Biochemist: The target is a flavin reductase from Actinomycetes, possibly just one domain: MTQDTGVTLDSYGLRRIFGLFATGVTVITSIGSDGNWIGKTVNSFTSVSLAPPRVLFCVHQDSPMLHVLRERRVFAVNILEEGQEGVSRAFASRNGPRFGATECSTGDTGVPILNEALGFLECHVVAEHDGGDHAIVIGQVARVGRLRGERPLTFFNSAHTRLIS

The starting binder is a nanobody, numbered sequentially along its chain: QVQLVESGGGLVQAGGSLRLSCAASGATLSLFDMTWFRQAPGKEREFVAAVDYTGSSTTYLPSVKGRFTISRDNAKNTVYLQMSSLKPEDTAVYYCGGIDVDNFPLGGEPDYWGQGTQVTVSS

Modelled complex:
């Protein structure tokens, strides 16, 4: 590393500091008004409440995902398994592959659920709040499931990684 | 697909100037934070400069601050690195990188990279 105090309050500096907070990785999935599935990788997912069961995540104000959520108000959170870095990168790309190579089931609300994920939460949108350049989406959990694998895909120090053990 | 293509490198004498360009295709740069990195022979790639997607926030490697200026022209889908007061230690291949702002906070490393352009500063 080059500097003891080389981090500044700008986009690059903030991303470096945010990357120190290790997270899981999720793909938010939904279904558009055209009937097509949509997915977006985020690592901003967090639990909010147990009663009622609520979660949140953040997406950019210009994200196509946000447009879909405003109309359809349903989504799933797919918690990625440690071998799914390729899935994470695919759904993080604006022009990358979509659902063609990814095995999916259809949730109760019509949203896709990624069969190879560690687990999922199927949700309805209950609120959206302005977070600045990102919107905060609050969802109420309707259904959950544990799917495949034992260990999560993680993100730390600005890179995909995995847990030891 | 998103492509980044650098140009403007070359041979220049110490104290001279160069302007590097990074042209994008396949996506609009208004959706990306843009970066420049460089890699000298036998060394690891190092960060040089960044500009956020709005153009209002910039970051520089301390050794180039005051000598290099990163800028963006979203209408031309292009990012620039104006280099002045060049020194032999600035000799490197310079790479343009793009970080999709919708990947926050996943991105800390560019999602897209150019092929690089050589800058050689002779004494």
């Amino acid at each position: 590393m080059t500097q003891d105090t080389g981090v500044t309050l700008d986009s690059y500096g903030l991303r470096r500091i945010f990357g120190l907070f290790a997270t899981g990785v999720t793909v938010i999935t939904s279904i558009g008004s055209d009937g097509n599935w949509i997915g977006k990788t985020v690592n901003s997912f967090t639990s909010v409440s147990l009663a009622p069961p609520r979660v949140l995540f953040c997406v950019h104000q210009d994200s196509p995902m946000l447009h879909v959520l405003r109309e359809r108000r349903v989504f799933a959170v797919n918690i990625l398994e440690e071998g799914q870095e390729g899935v994470s990168r695919a759904f993080a790309s604006r022009n990358g592959p979509r659902f063609g190579a990814t095995e999916c089931s259809t949730g109760d609300t019509g949203v896709p659920i990624l069969n190879e994920a560690l687990g999922f939460l199927e949700c309805h949108v209950v609120a959206e709040h302005d977070g600045g350049d990102h919107a905060i989406v609050i969802g109420q959990v309707a259904r959950v499931g544990r799917l495949r694998g034992e260990r999560p895909l993680t993100f730390f120090n600005s890179a995909h990684t995995r847990l030891i053990s | 697909q998103v492509q980044l293509v650098e140009s403007g490198g070359g041979l220049v004498q110490a104290g001279g100037s160069l302007r590097l360009s990074c042209a994008a295709s396949g996506a609009t740069l208004s959706l990306f934070d843009m970066t420049w990195f460089r890699q000298a022979p036998g060394k690891e790639r190092e960060f040089v400069a960044a500009v956020d997607y709005t153009g209002s926030s910039t970051t520089y490697l301390p050794s180039v601050k005051g000598r290099f200026t990163i800028s963006r022209d979203n209408a031309k889908n292009t990012v620039y690195l104006q280099m002045s007061s060049l020194k032999p230690e600035d000799t490197a291949v310079y790479y343009c990188g793009g970080i999709d702002v919708d990947n926050f906070p996943l991105g800390g490393e560019p999602d897209y990279w150019g092929q690089g352009t050589q800058v050689t500063v002779s004494s």

Where does it sit?

Structural biologist: Across the target's helical Y12, R15 and F18, strand residues including K40, T41, H60 and F155, and the loop residue R94. The binder's CDR3 makes most of the contacts. Every structure and binding effect we discuss is computed, not measured.

Biochemist: Take D to T at position 100 and V to Y at 101. The aspartate forms a salt bridge with target R94, and the valine packs against target H60. Would binding get stronger?

Structural biologist: No, it is predicted to weaken greatly, and no reliable pose emerges. Losing the charge pair or crowding H60 could be responsible.

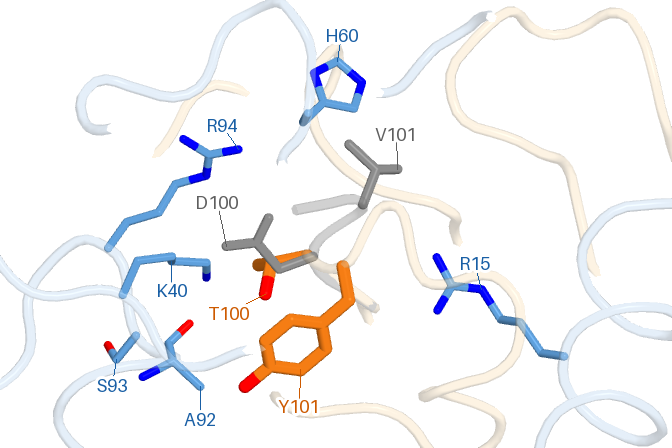
D to T at 100 and V to Y at 101, overlaid on the earlier pose near target H60 and R94, with old side chains gray, new ones orange and target residues blue. In every panel, a dashed line is a polar contact in that particular model; only those that persist from model to model count as bonds in the text.

Biochemist: Next are D to T at 52, S to R at 57 and G to E at 107. The first two graze target S11, and the glycine's backbone hydrogen-bonds to target R15. Is this an improvement?

Structural biologist: No, predicted binding declines sharply, with no dependable pose. The glycine's site may lack room, but any of the three could matter.

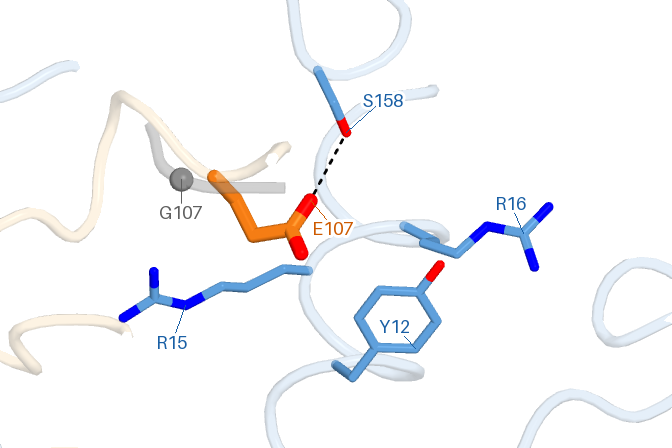
G to E at 107, near target R15 and S158.

Biochemist: How would you label F to Y at 104 with L to V at 106? The phenylalanine lies against target F18 and H134, the leucine against T41, N43 and F155.

Structural biologist: Neutral, as predicted. The tyrosine only brushes target R15, while the valine meets F18 and N43. Its picking up F18 may partly offset the losses.

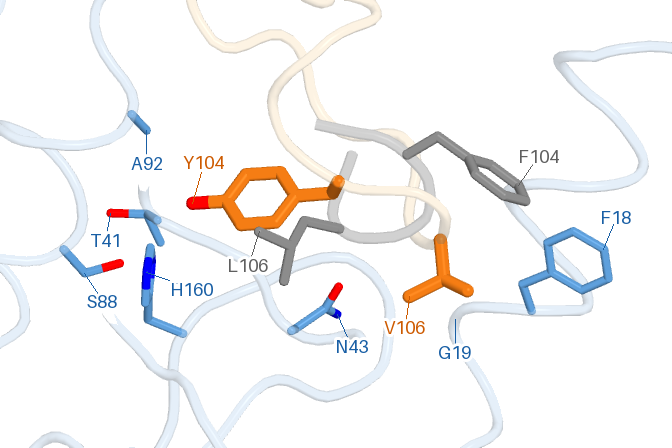
F to Y at 104 and L to V at 106, near target F18 and N43, with the old binder overlaid on the new pose.

Biochemist: Classify L to S at 31 with D to W at 33, in CDR1. The leucine touches target R94; the aspartate hydrogen-bonds to S11 and pairs with R15.

Structural biologist: Strongly detrimental in the prediction, without a trustworthy pose. Replacing a salt-bridging acid with a bulky ring is a plausible cause, though the leucine's packing goes too.

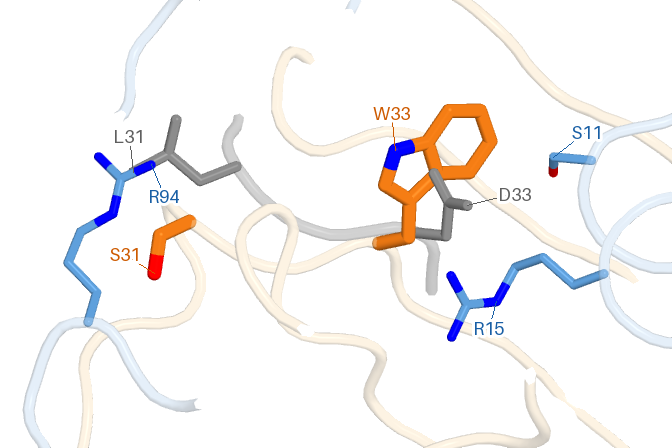
L to S at 31 and D to W at 33, near target S11, R15 and R94.

Biochemist: Now F to Y at 104 with L to I at 106, again replacing the residues beside target F18 and T41. Bad news?

Structural biologist: No, predicted binding is about level. The tyrosine keeps target H134, the isoleucine keeps N43, and binder V101 gains a backbone hydrogen bond to H134. These positions apparently tolerate similar side chains.

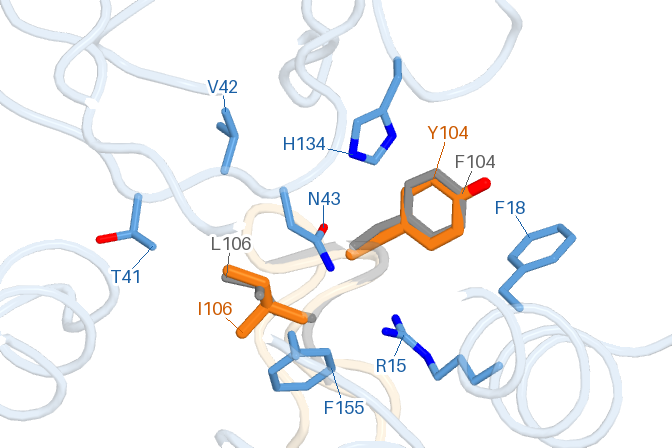
F to Y at 104 and L to I at 106, near target N43 and H134.

Biochemist: Consider S to H at 57, V to T at 101 and Y to F at 112. The serine skims target D10 and S11, the valine contacts H60, and the tyrosine hydrogen-bonds to S93. Would these strengthen binding?

Structural biologist: No, it is expected to be much weaker. With no credible pose, the contacts cannot tell us why.

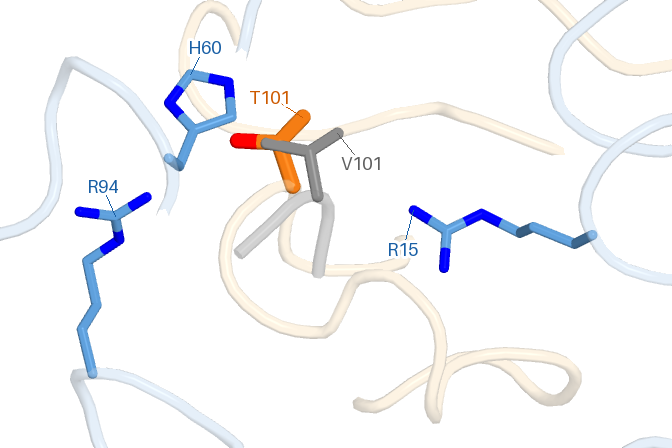
V to T at 101, near target H60 and R94.

Biochemist: What about V to T at 101, L to F at 106 and G to A at 108? The valine touches target H60, the leucine T41, N43 and F155, and the glycine grazes R15 and S158. Does this beat the running best?

Structural biologist: Yes, predicted binding improves, and all three carry forward. The phenylalanine keeps the leucine's partners and adds target H160. The alanine packs against Y12 and R15, its backbone hydrogen-bonding to S158, while the threonine makes only light contact. Fuller packing probably helps, though no mutation is isolated.

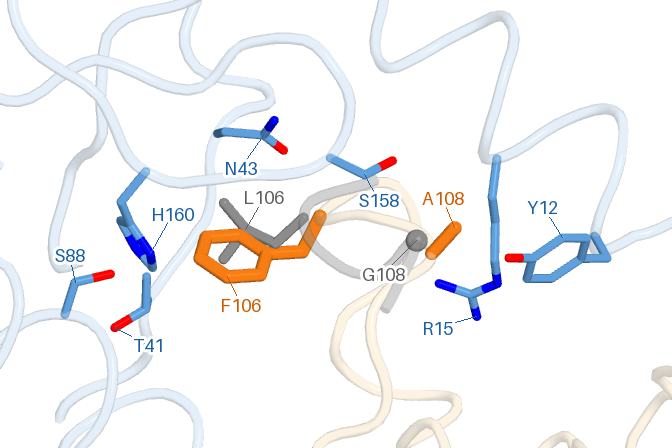
L to F at 106 and G to A at 108, near target Y12, R15, S158 and H160.

Biochemist: Give me a label for N to V at 103, G to I at 107 and Y to T at 112. The asparagine hydrogen-bonds to target K40, the glycine's backbone to R15, and the tyrosine brushes S93 and R94.

Structural biologist: Predicted to be heavily detrimental, with no convincing pose. Valine has no side-chain hydrogen bond to offer, and branched isoleucine may restrict the loop.

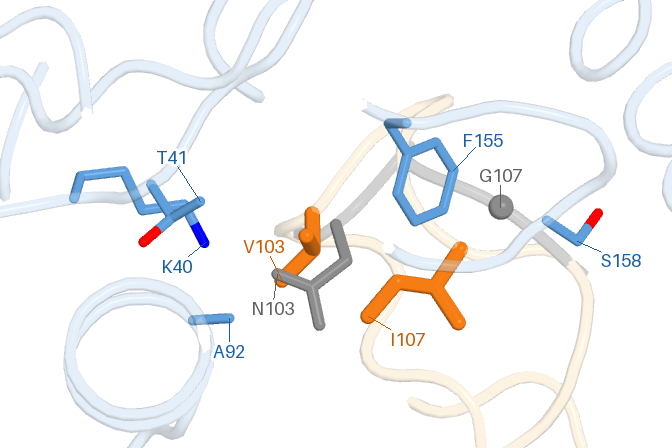
N to V at 103 and G to I at 107, near target K40 and S158.

Biochemist: How do you classify S to D at 57, I to T at 99 and G to K at 107? The serine now hydrogen-bonds to the backbone of target S11, the isoleucine covers Y12 and R15, and the glycine bonds to R15.

Structural biologist: Detrimental to modelled affinity. Those hydrogen bonds survive, but the aspartate sits near target D10 and the lysine near R89, both like-charge pairings. The threonine also loses Y12. Repulsion and thinner packing could both contribute.

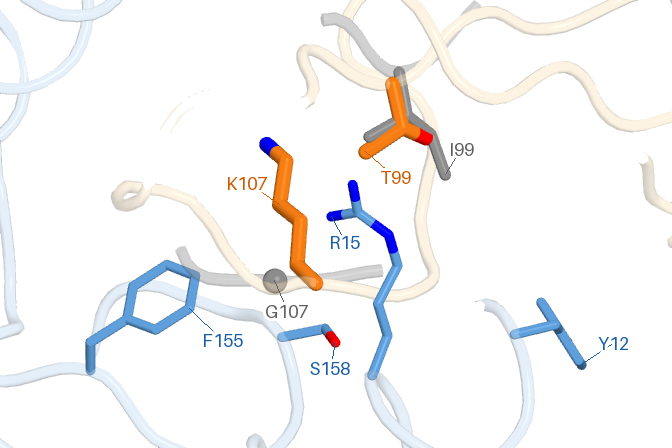
I to T at 99 and G to K at 107, near target Y12, R15 and F155.

Biochemist: Then D to Y at 100, P to I at 105 and Y to W at 112. The aspartate pairs with target R94, the proline rests on F18, and the tyrosine skims S93 and R94. Is that trouble?

Structural biologist: Yes, predicted binding suffers badly, and the pose is uncertain. The R94 salt bridge is again removed, which is suggestive but not decisive.

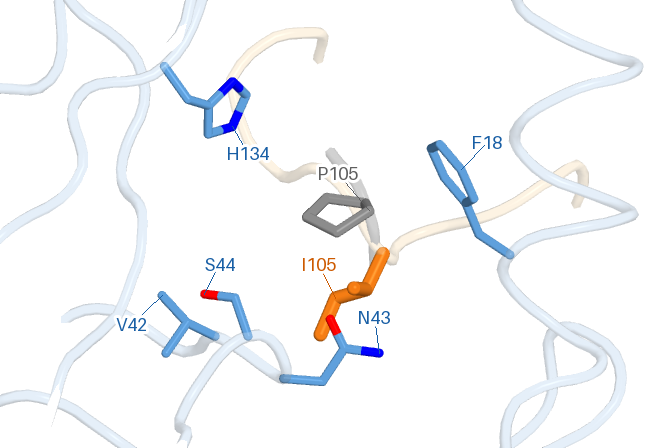
P to I at 105, overlaid on the earlier pose near target F18 and N43.

Biochemist: Suppose we have P to G at 105 and E to I at 109. The proline contacts target F18, and the glutamate just reaches S158. Would binding get stronger?

Structural biologist: Yes, in the prediction, and this becomes the running best. The glycine makes little contact, the isoleucine packs against target S158, and the pose shifts. Binder F104 now nestles among target V25, T41, V42, N43, A92, F155 and H160, while binder F106 takes F18 and H134. Binder N103 switches its hydrogen bond from target K40 to R15. Glycine's flexibility may let the rings reseat, but the isoleucine could share the credit.

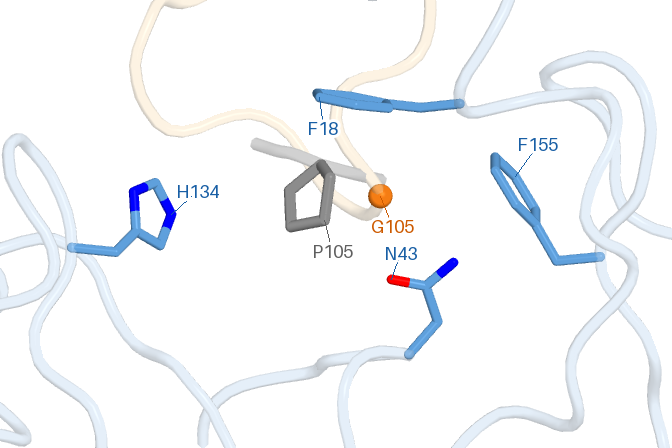
P to G at 105, near target F18, N43 and F155.

Biochemist: Does F to L at 106 with I to E at 109 improve on that? They replace the ring on target F18 and H134 and the packing on S158.

Structural biologist: No, computed binding declines. The leucine finds no lasting contact and the glutamate only grazes target S158, so lost nonpolar contact is the likely cost.

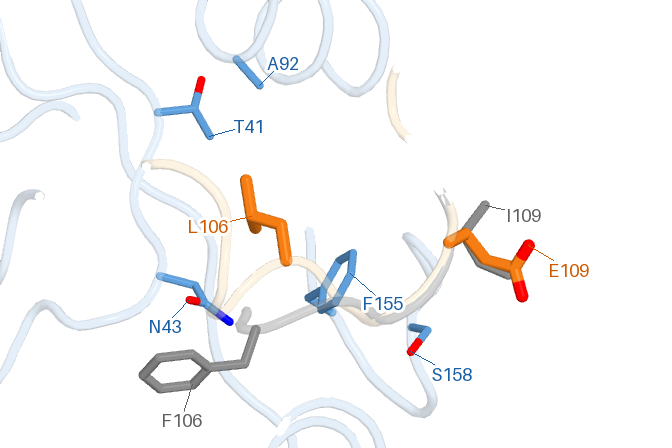
F to L at 106 and I to E at 109, near target F155 and S158, with the old binder overlaid on the new pose.

Biochemist: Which label fits D to E at 33 with N to A at 103? Both old residues engage target R15, by salt bridge and hydrogen bond respectively.

Structural biologist: Severely detrimental, by prediction, with no reliable pose. Glutamate keeps the charge but adds length, and alanine drops the amide, so the arrangement around R15 may be exacting.

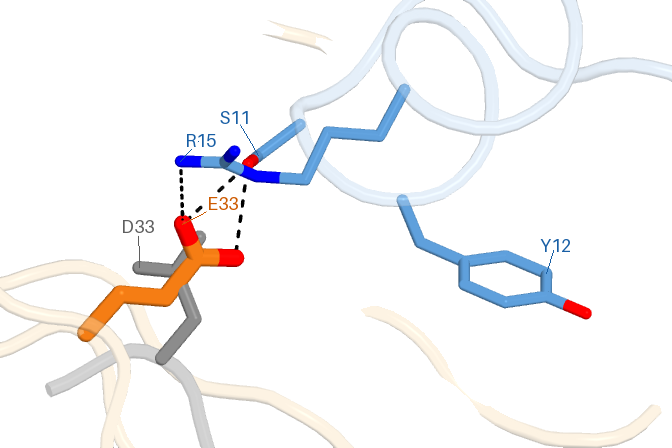
D to E at 33, near target S11 and R15.

Biochemist: Classify D to G at 52, N to Y at 103 and G to R at 107. The aspartate brushes target S11, and the other two hydrogen-bond to R15.

Structural biologist: Very detrimental to predicted affinity, again without a dependable pose. Two large side chains, one positive, may fit poorly around that arginine.

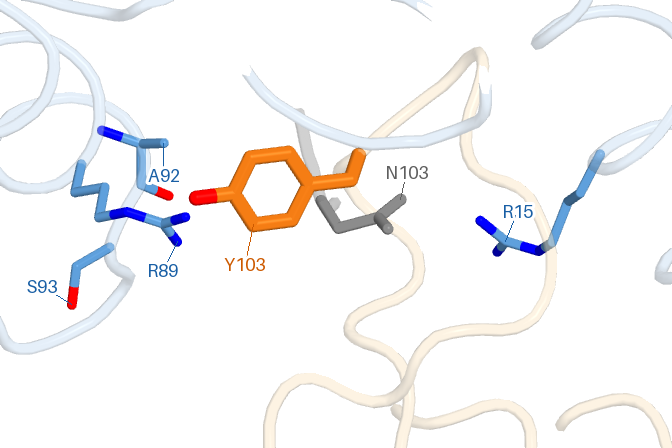
N to Y at 103, overlaid on the earlier pose near target R15 and A92.

Biochemist: Is it bad news to combine D to E at 52, N to R at 103 and I to E at 109? The originals touch target S11 lightly, bond to R15 and pack against S158, respectively.

Structural biologist: Yes, expected binding falls steeply. Both glutamates make only glancing contact, and the new arginine lies near target R15, probably exchanging a hydrogen bond for repulsion.

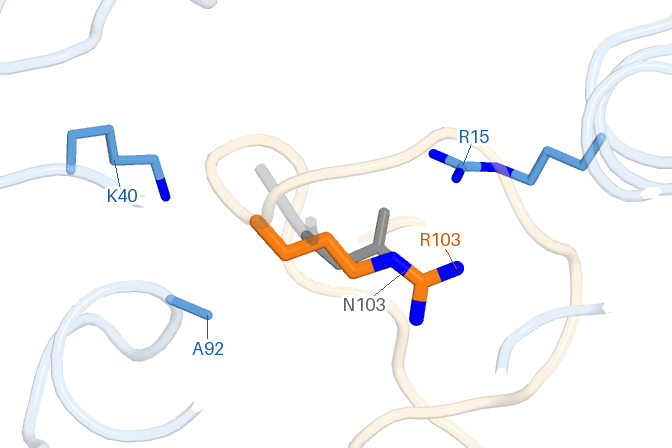
N to R at 103, near target R15 and K40.

Biochemist: Would N to S at 103 and F to Q at 104 tighten binding? The asparagine bonds to target R15, and the ring fills the pocket around V25 and F155.

Structural biologist: No, it is predicted to weaken considerably. The serine loses R15. The glutamine hydrogen-bonds to target S88 and H160 but gives up packing on V25, V42 and N43. The polar gains apparently cannot cover the losses.

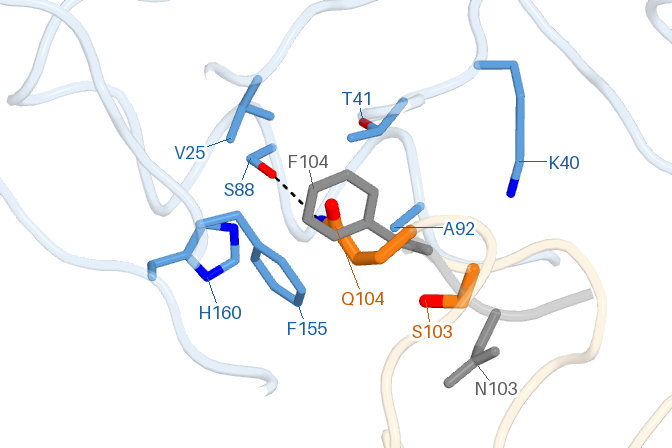
N to S at 103 and F to Q at 104, near target V25, S88 and H160.

Biochemist: Compare S to G at 57 plus G to L at 107 with the running best. The serine bonds to the backbone of target S11, the glycine to R15. Any improvement?

Structural biologist: No, modelled binding drops a long way. Position 57 loses steady contact. The leucine packs against target R15 and S158, but its backbone bonds to S158 instead of R15, and binder A108 loses its own bond to S158. The added bulk may disturb the loop.

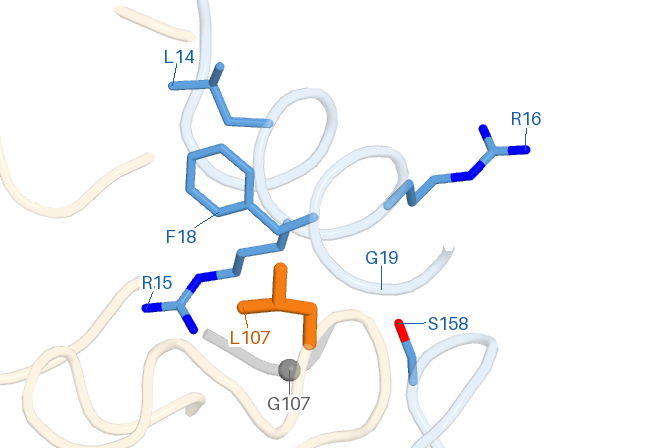
G to L at 107, near target R15 and S158.

Biochemist: And your label for T to V at 101, G to P at 105 and F to R at 106? The threonine grazes target H60, the glycine N43 and F155, and the ring lies on F18 and H134.

Structural biologist: Detrimental, as computed. The pose shifts, with the valine on target H60, the proline on F18 and the arginine on N43 and F155. Binder F104 loses target V25 and T41, and binder N103 loses R15. Restoring proline may undo the seating of the rings, though losing one ring could matter as much.

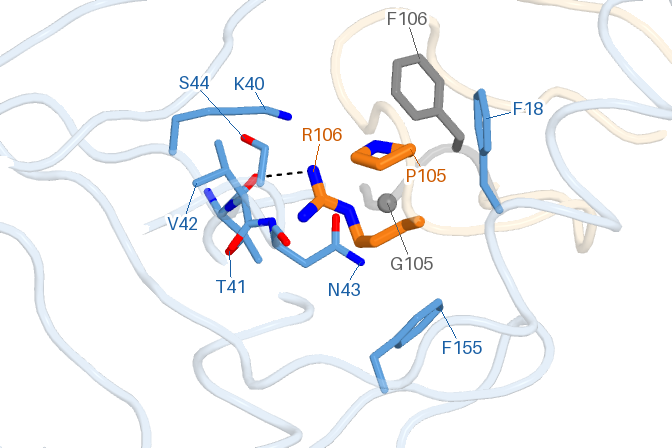
G to P at 105 and F to R at 106, near target F18, N43 and F155.

Biochemist: So which design is best overall?

Structural biologist: The one with V to T at 101, P to G at 105, L to F at 106, G to A at 108 and E to I at 109. It is predicted to bind far better than the start, with moderate confidence in its interface.

Its sequence is: QVQLVESGGGLVQAGGSLRLSCAASGATLSLFDMTWFRQAPGKEREFVAAVDYTGSSTTYLPSVKGRFTISRDNAKNTVYLQMSSLKPEDTAVYYCGGIDTDNFGFGAIPDYWGQGTQVTVSS

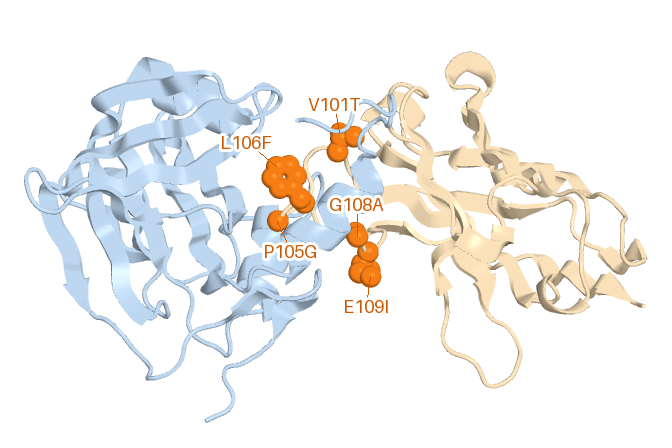
The final complex, with the target pale blue, the binder pale orange and side chains that differ from the start as orange spheres.

Biochemist: What does this target want from a binder?

Structural biologist: The predictions favor two aromatic rings around a flexible glycine: binder F104 in the pocket by target V25 and F155, and binder F106 on target F18 and H134, with G105 between them. They favor acids at 33, 100 and 102, facing target R15, R94 and K40, and asparagine at 103 and glycine at 107 to hydrogen-bond with R15. Binder F47, I99 and A108 cover target Y12 with nonpolar groups, binder I109 packs against target S158, and the hydroxyl-bearing 57 and 59 bond to target S11 and D10.

Since the mutations always come in groups, the warnings are inferences. The predictions argue against removing the salt bridges, adding bulk at 107, replacing the rings with polar side chains, and placing positive charge near target R15 or R89 or negative charge near D10.